# Nanobody substitutions against the Antitoxin SocA-like Panacea domain

The target is the Antitoxin SocA-like Panacea domain-containing protein from Campylobacterales.

Target sequence: MEAMEIAKYFLFLARNREAGNTISNLKIQKMLYYAQGYSLCLFEKPLFSDRIEAWKHGPVVKTIYKQFKKYGLDSISFDELSNFNTDSIANNKEIQELLVFIFNKYGSMSA

Starting nanobody, numbered sequentially along the chain: QVKLQESGGGLVQPGGSLRLSCASSVPLSDLFYTGWYRQAPGKQRELVAGILFGGTTVYADSVKGRFTISRDDAKNTVFLQMNSLTTEDTAVYYCNAMDKDSEPGELYWGQGTQVTVSS

Computed backbone of the complex, before any changes:
Amino acid sequence: MEAMEIAKYFLFLARNREAGNTISNLKIQKMLYYAQGYSLCLFEKPLFSDRIEAWKHGPVVKTIYKQFKKYGLDSISFDELSNFNTDSIANNKEIQELLVFIFNKYGSMSA
Amino acid sequence: QVKLQESGGGLVQPGGSLRLSCASSVPLSDLFYTGWYRQAPGKQRELVAGILFGGTTVYADSVKGRFTISRDDAKNTVFLQMNSLTTEDTAVYYCNAMDKDSEPGELYWGQGTQVTVSS
């Protein structure tokens, strides 16, 4: 699975909250890091094949940084979801449940 | 601290069945994940089955259709029903769990229970 698909699913979850939560590039990167960690721990396999790099401000998936760096520290626009299809994650219930758990645990925390 | 205790292992003939139990020292509602892993002599430990808090189950391809993971929240116990056993299922079976409040990598493990399938 690609990290961009997972990142957009976190955005999708943020859009669908009743209060309309916002999510930054930094928070997406943090949740991607945890998602990979949980998958390796529980399922003994990576969730996504993209490499996590150690940068000055923490772990970064380069492709995600390149896509969302235009927002700086601000919230990522939900327009990034305009062609996003949730079916691959929705049809994989263990991944979906893991991502919802991570989002609920870390998604409301300050970065 | 989560303590896990497995039971139900033993010797069984090919084609037979066993039911493993894993008793948790905490309510299952405190756990995000409970699962079963196995390790045969000379092999790496492998996932057998897992169940997530929301009820989603996962299975290794080698056990699909033969093994069923379930839980009883009132008894704080997770079960692995193993049917149609073959000699390739011989291994030590370990229960494990992850606390909802733990960080990634904070898994709890039981001591294991031996399952031997032999004619």

All structures and binding outcomes described here are computed predictions rather than measurements.

## Thr56→Tyr

Thr56→Tyr, in the nanobody's CDR2, is predicted to diminish binding sharply. The threonine lies against the target's Lys93 and Glu94 and forms a hydrogen bond with Glu97. With tyrosine, the complex cannot be modelled reliably, perhaps because the ring is too large to sit so close to this helix. The starting design is kept.

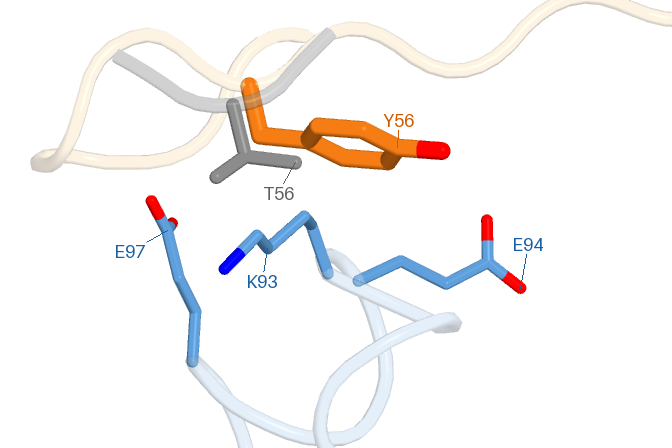
Thr56→Tyr beside target Lys93, Glu94 and Glu97, with the old side chain in gray, the new one in orange and target residues in blue. Each close-up shows one of several predicted models, with close polar atoms joined by dashes; the description keeps to bonds found in a majority of the models.

## Glu103→Gly

The predicted effect of Glu103→Gly in CDR3 is neutral. The glutamate only grazes the target's Tyr34, Tyr38 and Tyr106, and glycine is similarly peripheral to Tyr38 and Lys105. The side chain appears to contribute little, and the substitution is not adopted.

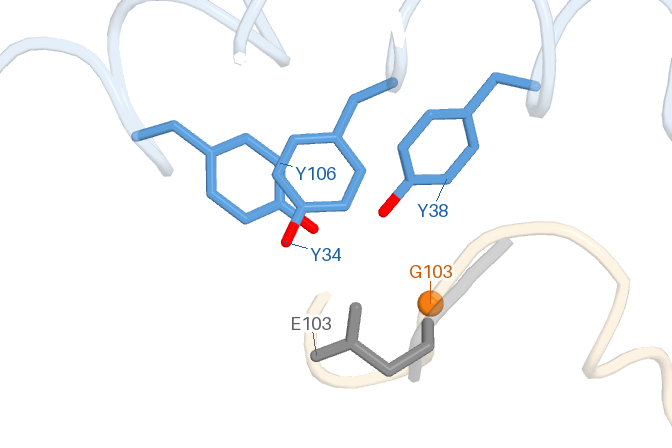
Glu103→Gly with target Tyr34, Tyr38 and Tyr106.

## Val58→Gln

Val58→Gln in CDR2 leaves predicted binding essentially unchanged. Valine touches the target's Phe43 and Glu94, whereas the polar glutamine retains only Phe43. The nanobody's framework residue Tyr37 also loses its hydrogen bond to the backbone of target Leu42 and its contact with Glu44. These losses carry no evident cost, but nothing is gained, so valine stays.

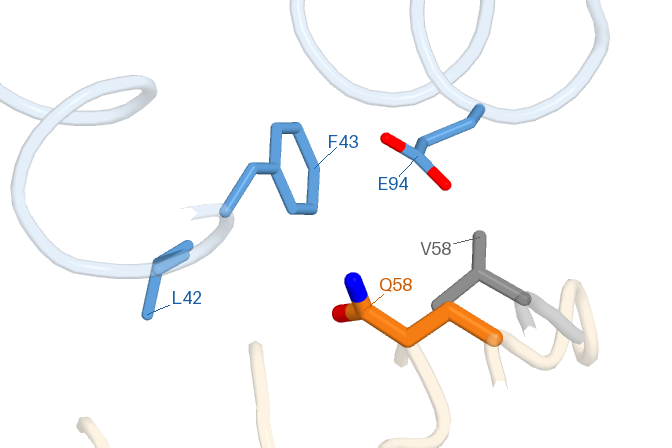
Val58→Gln with target Leu42, Phe43 and Glu94.

## Leu52→Ile

For Leu52→Ile in CDR2, the predicted effect is negative. Leucine rests against the target's Glu94 and Glu97, while the isoleucine variant yields no dependable placement on the target. The two residues are isomers, which suggests that shape matters here: isoleucine branches closer to the backbone and may fit less easily. Leucine is retained.

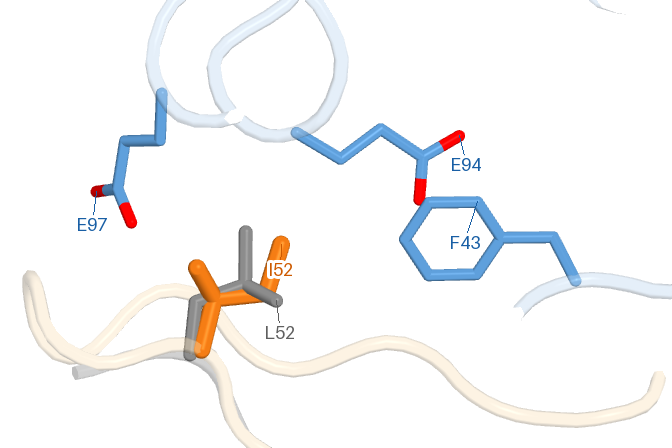
Leu52→Ile with target Phe43, Glu94 and Glu97.

## Phe53→Leu

Phe53→Leu, also in CDR2, is predicted to boost binding. Phenylalanine makes only glancing contact with the target's Glu97, but with leucine the backbone at this position forms a hydrogen bond to that glutamate. The smaller side chain may let the loop settle closer to the helix. This variant becomes the best design so far.

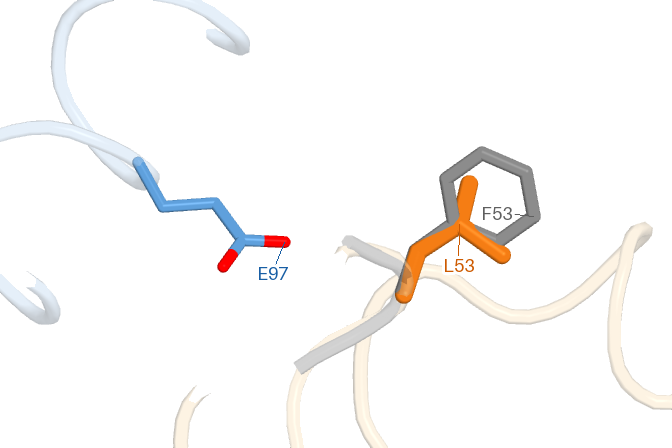
Phe53→Leu with target Glu97.

## Phe32→Ile

Predicted binding is diminished by Phe32→Ile in CDR1. The phenylalanine ring spans a hydrophobic patch formed by the target's Leu42, Leu98 and Phe101, of which isoleucine reaches only Phe101. Elsewhere, the nanobody's Leu52 loses a contact with target Phe43, and its Met98 gains one with target Cys41. Poorer coverage of the patch is the likely cause, and the substitution is dropped.

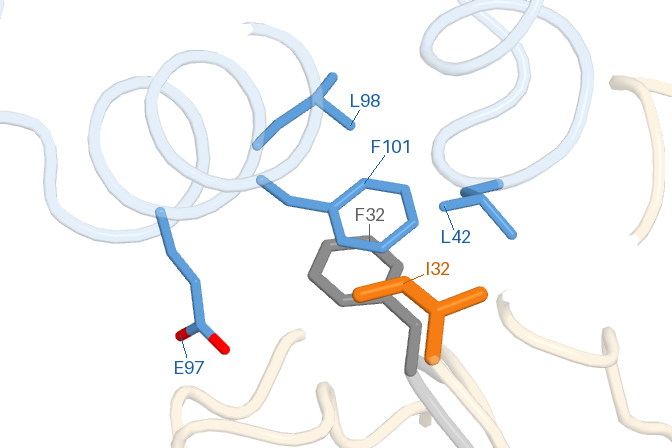
Phe32→Ile with target Leu42, Glu97, Leu98 and Phe101.

## Tyr33→Val

Tyr33→Val in CDR1 has a strongly negative predicted effect. Both residues touch the target's Leu42, but with valine the nanobody's Leu52 parts from target Phe43 and its Leu53 loses the backbone hydrogen bond to Glu97. A large ring at position 33 may therefore help to position CDR2 as well as meet the target. Tyrosine stays.

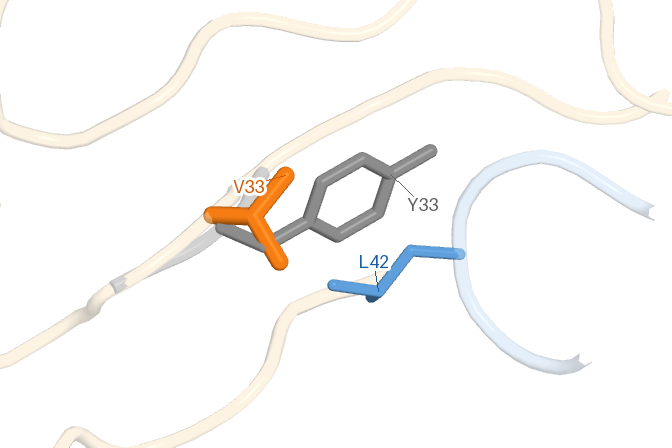
Tyr33→Val with target Leu42.

## Thr56→Ala

The predicted effect of Thr56→Ala is positive. Alanine keeps the contacts with the target's Lys93 and Glu94, lies against Glu97, and replaces threonine's hydrogen bond to Glu97 with one from its backbone. The nanobody's Tyr33 gains a hydrogen bond to the backbone of target Leu42, while its Pro104 loses contact with target Gly37.

A compact side chain plausibly lets the main chain approach the helix, consistent with the earlier result for tyrosine. Ala56 joins Leu53 in the best design so far.

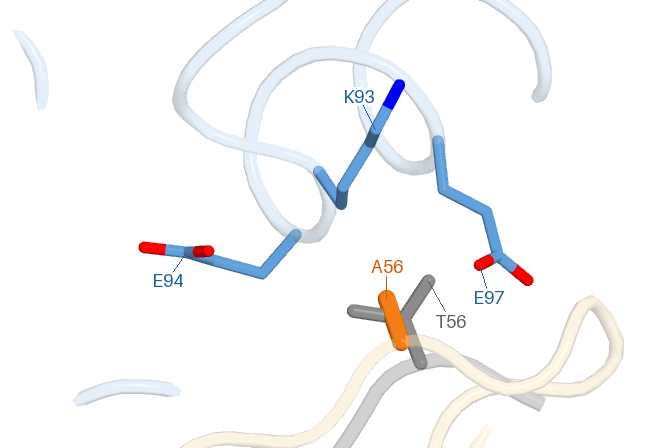
Thr56→Ala with target Lys93, Glu94 and Glu97.

## Phe32→Leu

Phe32→Leu is predicted to diminish binding. Leucine keeps the target's Phe101 and picks up Tyr38, but gives up Leu42 and Leu98. The nanobody's Pro104 regains target Gly37, evidently without making up the difference. As with isoleucine, hydrophobicity alone seems unable to replace the reach of the flat ring, so phenylalanine remains.

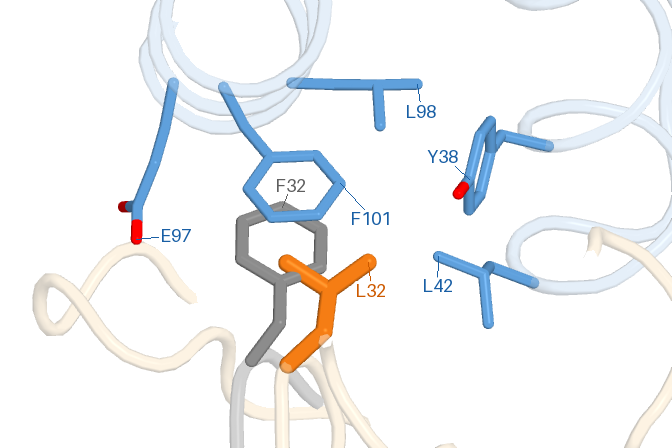
Phe32→Leu with target Tyr38, Leu42, Glu97, Leu98 and Phe101.

## Ala56→Met

With Ala56→Met, the predicted effect is strongly negative. Alanine nestles against the target's Lys93, Glu94 and Glu97, whereas the methionine variant has no trustworthy bound model. Methionine is flexible but long, and it probably exceeds the available room just as tyrosine does. Alanine is kept.

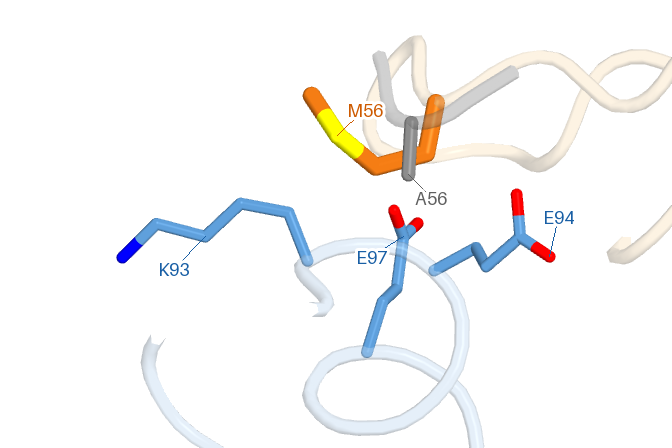
Ala56→Met with target Lys93, Glu94 and Glu97.

## Thr57→Asn

Thr57→Asn in CDR2 makes no appreciable difference to predicted binding. Each of these small polar residues merely brushes the target's Glu94, suggesting that the position lies at the margin of the interface. The substitution is not carried forward.

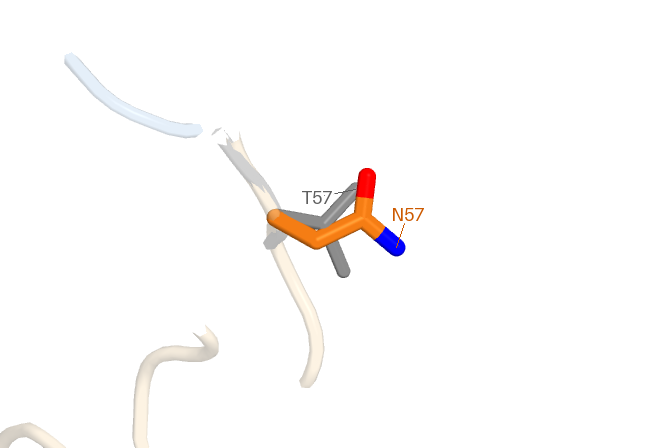
Thr57→Asn, with no target residue near enough to be drawn.

## Leu52→Arg

A steep fall in predicted binding follows Leu52→Arg. In the best design so far, leucine contacts the target's Phe43, Glu94 and Glu97; with arginine, no reliable arrangement of the complex emerges. A positive charge might seem well matched to the glutamates, but together with the isoleucine result, this points to a site that depends on a close nonpolar fit. Leucine stays.

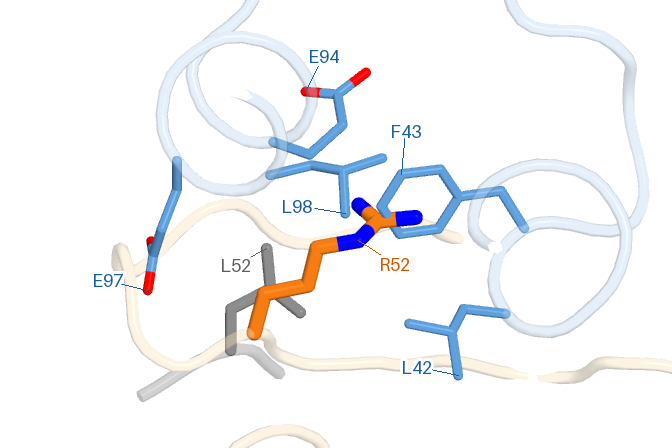
Leu52→Arg, laid onto the earlier design's pose, with target Leu42, Phe43, Glu94, Glu97 and Leu98.

## Tyr33→Trp

Tyr33→Trp is predicted to boost binding. Tyrosine touches the target's Leu42 and forms a hydrogen bond to its backbone; tryptophan gives up that bond but covers both Leu42 and Phe43. The nanobody's Tyr37 loses a hydrogen bond to the backbone of target Cys41, and its Leu52 loses contact with target Glu94.

The broader aromatic surface appears to outweigh these losses, matching the order of valine, tyrosine and tryptophan at this position. With Trp33 added, this is the best design so far.

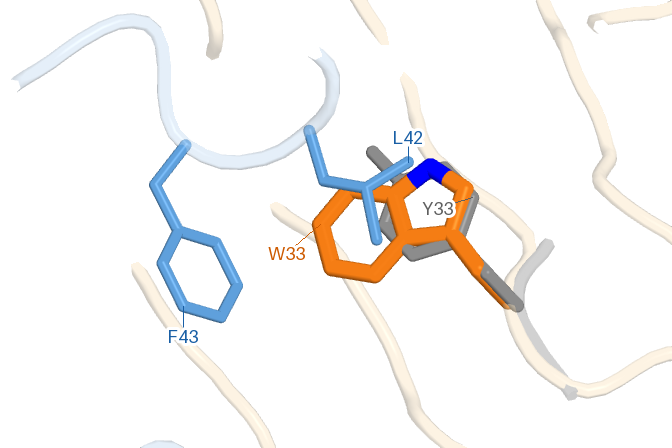
Tyr33→Trp with target Leu42 and Phe43.

## Lys100→Val

The predicted effect of Lys100→Val in CDR3 is negligible. The position forms a hydrogen bond to the target's Lys105 through its backbone, which valine does equally well. The nanobody's Phe32 loses its contact with target Leu42, without an apparent penalty. Lysine is retained.

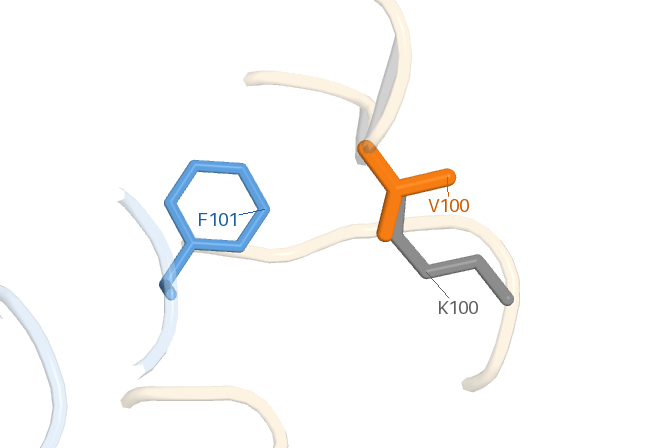
Lys100→Val with target Phe101.

## Val58→Leu

Predicted binding holds steady with Val58→Leu. Leucine meets the same target residues as valine, Phe43 and Glu94, so its extra carbon finds no new partner. Given the similar result with glutamine, the position seems tolerant of modest changes in size and polarity. Valine stays.

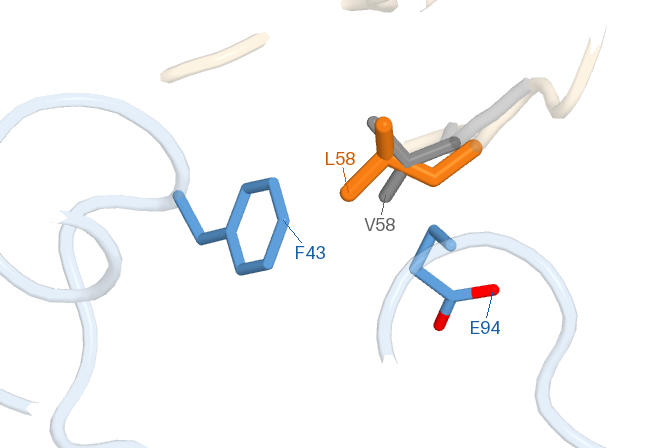
Val58→Leu with target Phe43 and Glu94.

## Ala56→Asn

Ala56→Asn is predicted neither to boost nor to diminish binding. Asparagine keeps the target's Lys93 and Glu94 and forms its own hydrogen bond to Glu97 in place of alanine's backbone bond. The nanobody's Phe32 trades target Leu42 for Glu97, and its Leu52 regains target Glu94.

The site thus seems to accept a short polar side chain, although the contacts do not explain why asparagine matches alanine while threonine falls short. Alanine is kept.

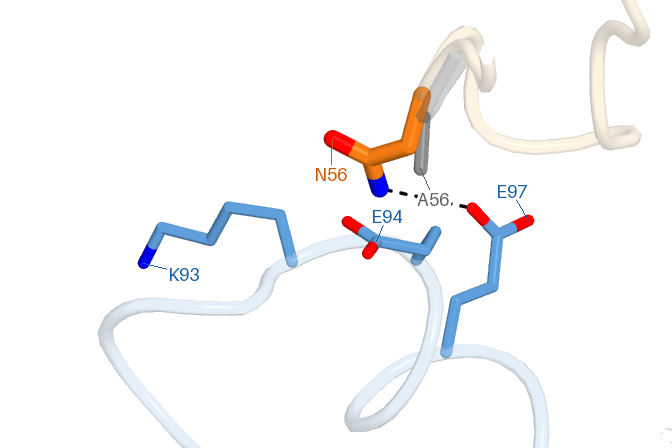
Ala56→Asn with target Lys93, Glu94 and Glu97.

## Lys100→Ile

For Lys100→Ile, the predicted effect is neutral. The backbone hydrogen bond to the target's Lys105 persists, as it does with valine, suggesting that the main chain matters more here than the side chain's charge. The substitution is not adopted.

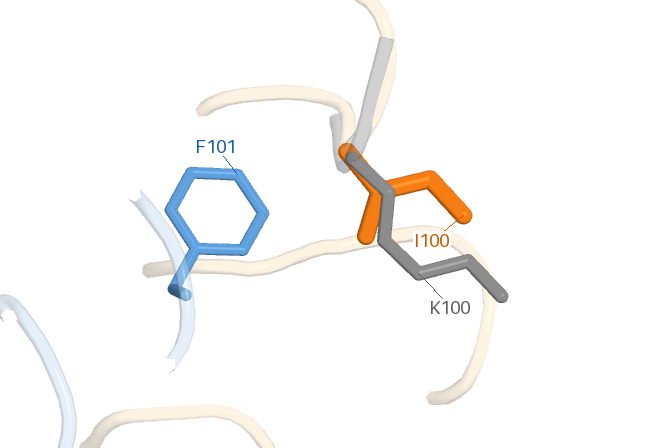
Lys100→Ile with target Phe101.

## The final design

The best design overall carries Tyr33→Trp/Phe53→Leu/Thr56→Ala. It is predicted to bind far better than the starting nanobody, and its interface is modelled with confidence.

Final sequence: QVKLQESGGGLVQPGGSLRLSCASSVPLSDLFWTGWYRQAPGKQRELVAGILLGGATVYADSVKGRFTISRDDAKNTVFLQMNSLTTEDTAVYYCNAMDKDSEPGELYWGQGTQVTVSS

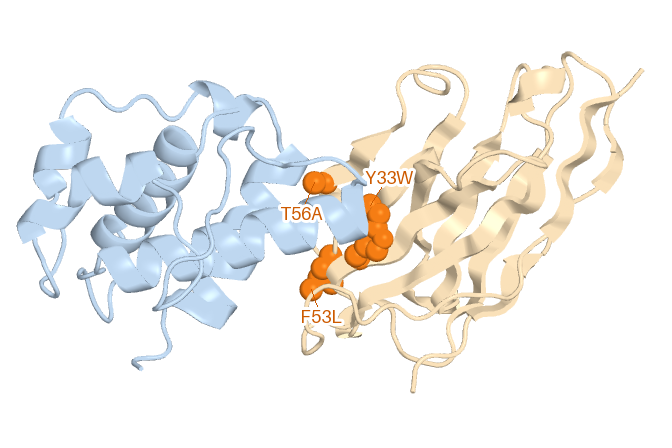
The final complex, with the target in pale blue, the nanobody in pale orange and the side chains that differ from the start as orange spheres.

## What this target wants from a binder

The predictions favor large aromatic side chains in CDR1, facing the target's hydrophobic surface. The nanobody's Phe32 covers target Leu42, Leu98 and Phe101, and its Trp33 covers Leu42 and Phe43. The smaller aliphatic residues tried at either position diminish predicted binding.

In CDR2, the predictions favor a close fit to the target helix bearing Lys93, Glu94 and Glu97, with the backbones of nanobody residues 53, 54 and 56 forming hydrogen bonds to Glu97. Leucine is preferred at positions 52 and 53, and alanine or asparagine at 56. Isoleucine and arginine at 52 are best avoided, as are long or bulky residues at 56.

The nanobody's framework residues Tyr37 and Leu47 meet the target's stretch from Leu42 to Glu44. In CDR3, Met98, Pro104 and Leu107 lie along the target helix running from Tyr34 to Leu42, while the backbone of Ser102 bonds to target Tyr38 and Lys105. These positions are not varied, so their preferences remain unknown. Nanobody positions 57, 58, 100 and 103 accept the substitutions tried with little predicted change, leaving aromatic coverage in CDR1 and a snug CDR2 as the features the predictions favor most clearly.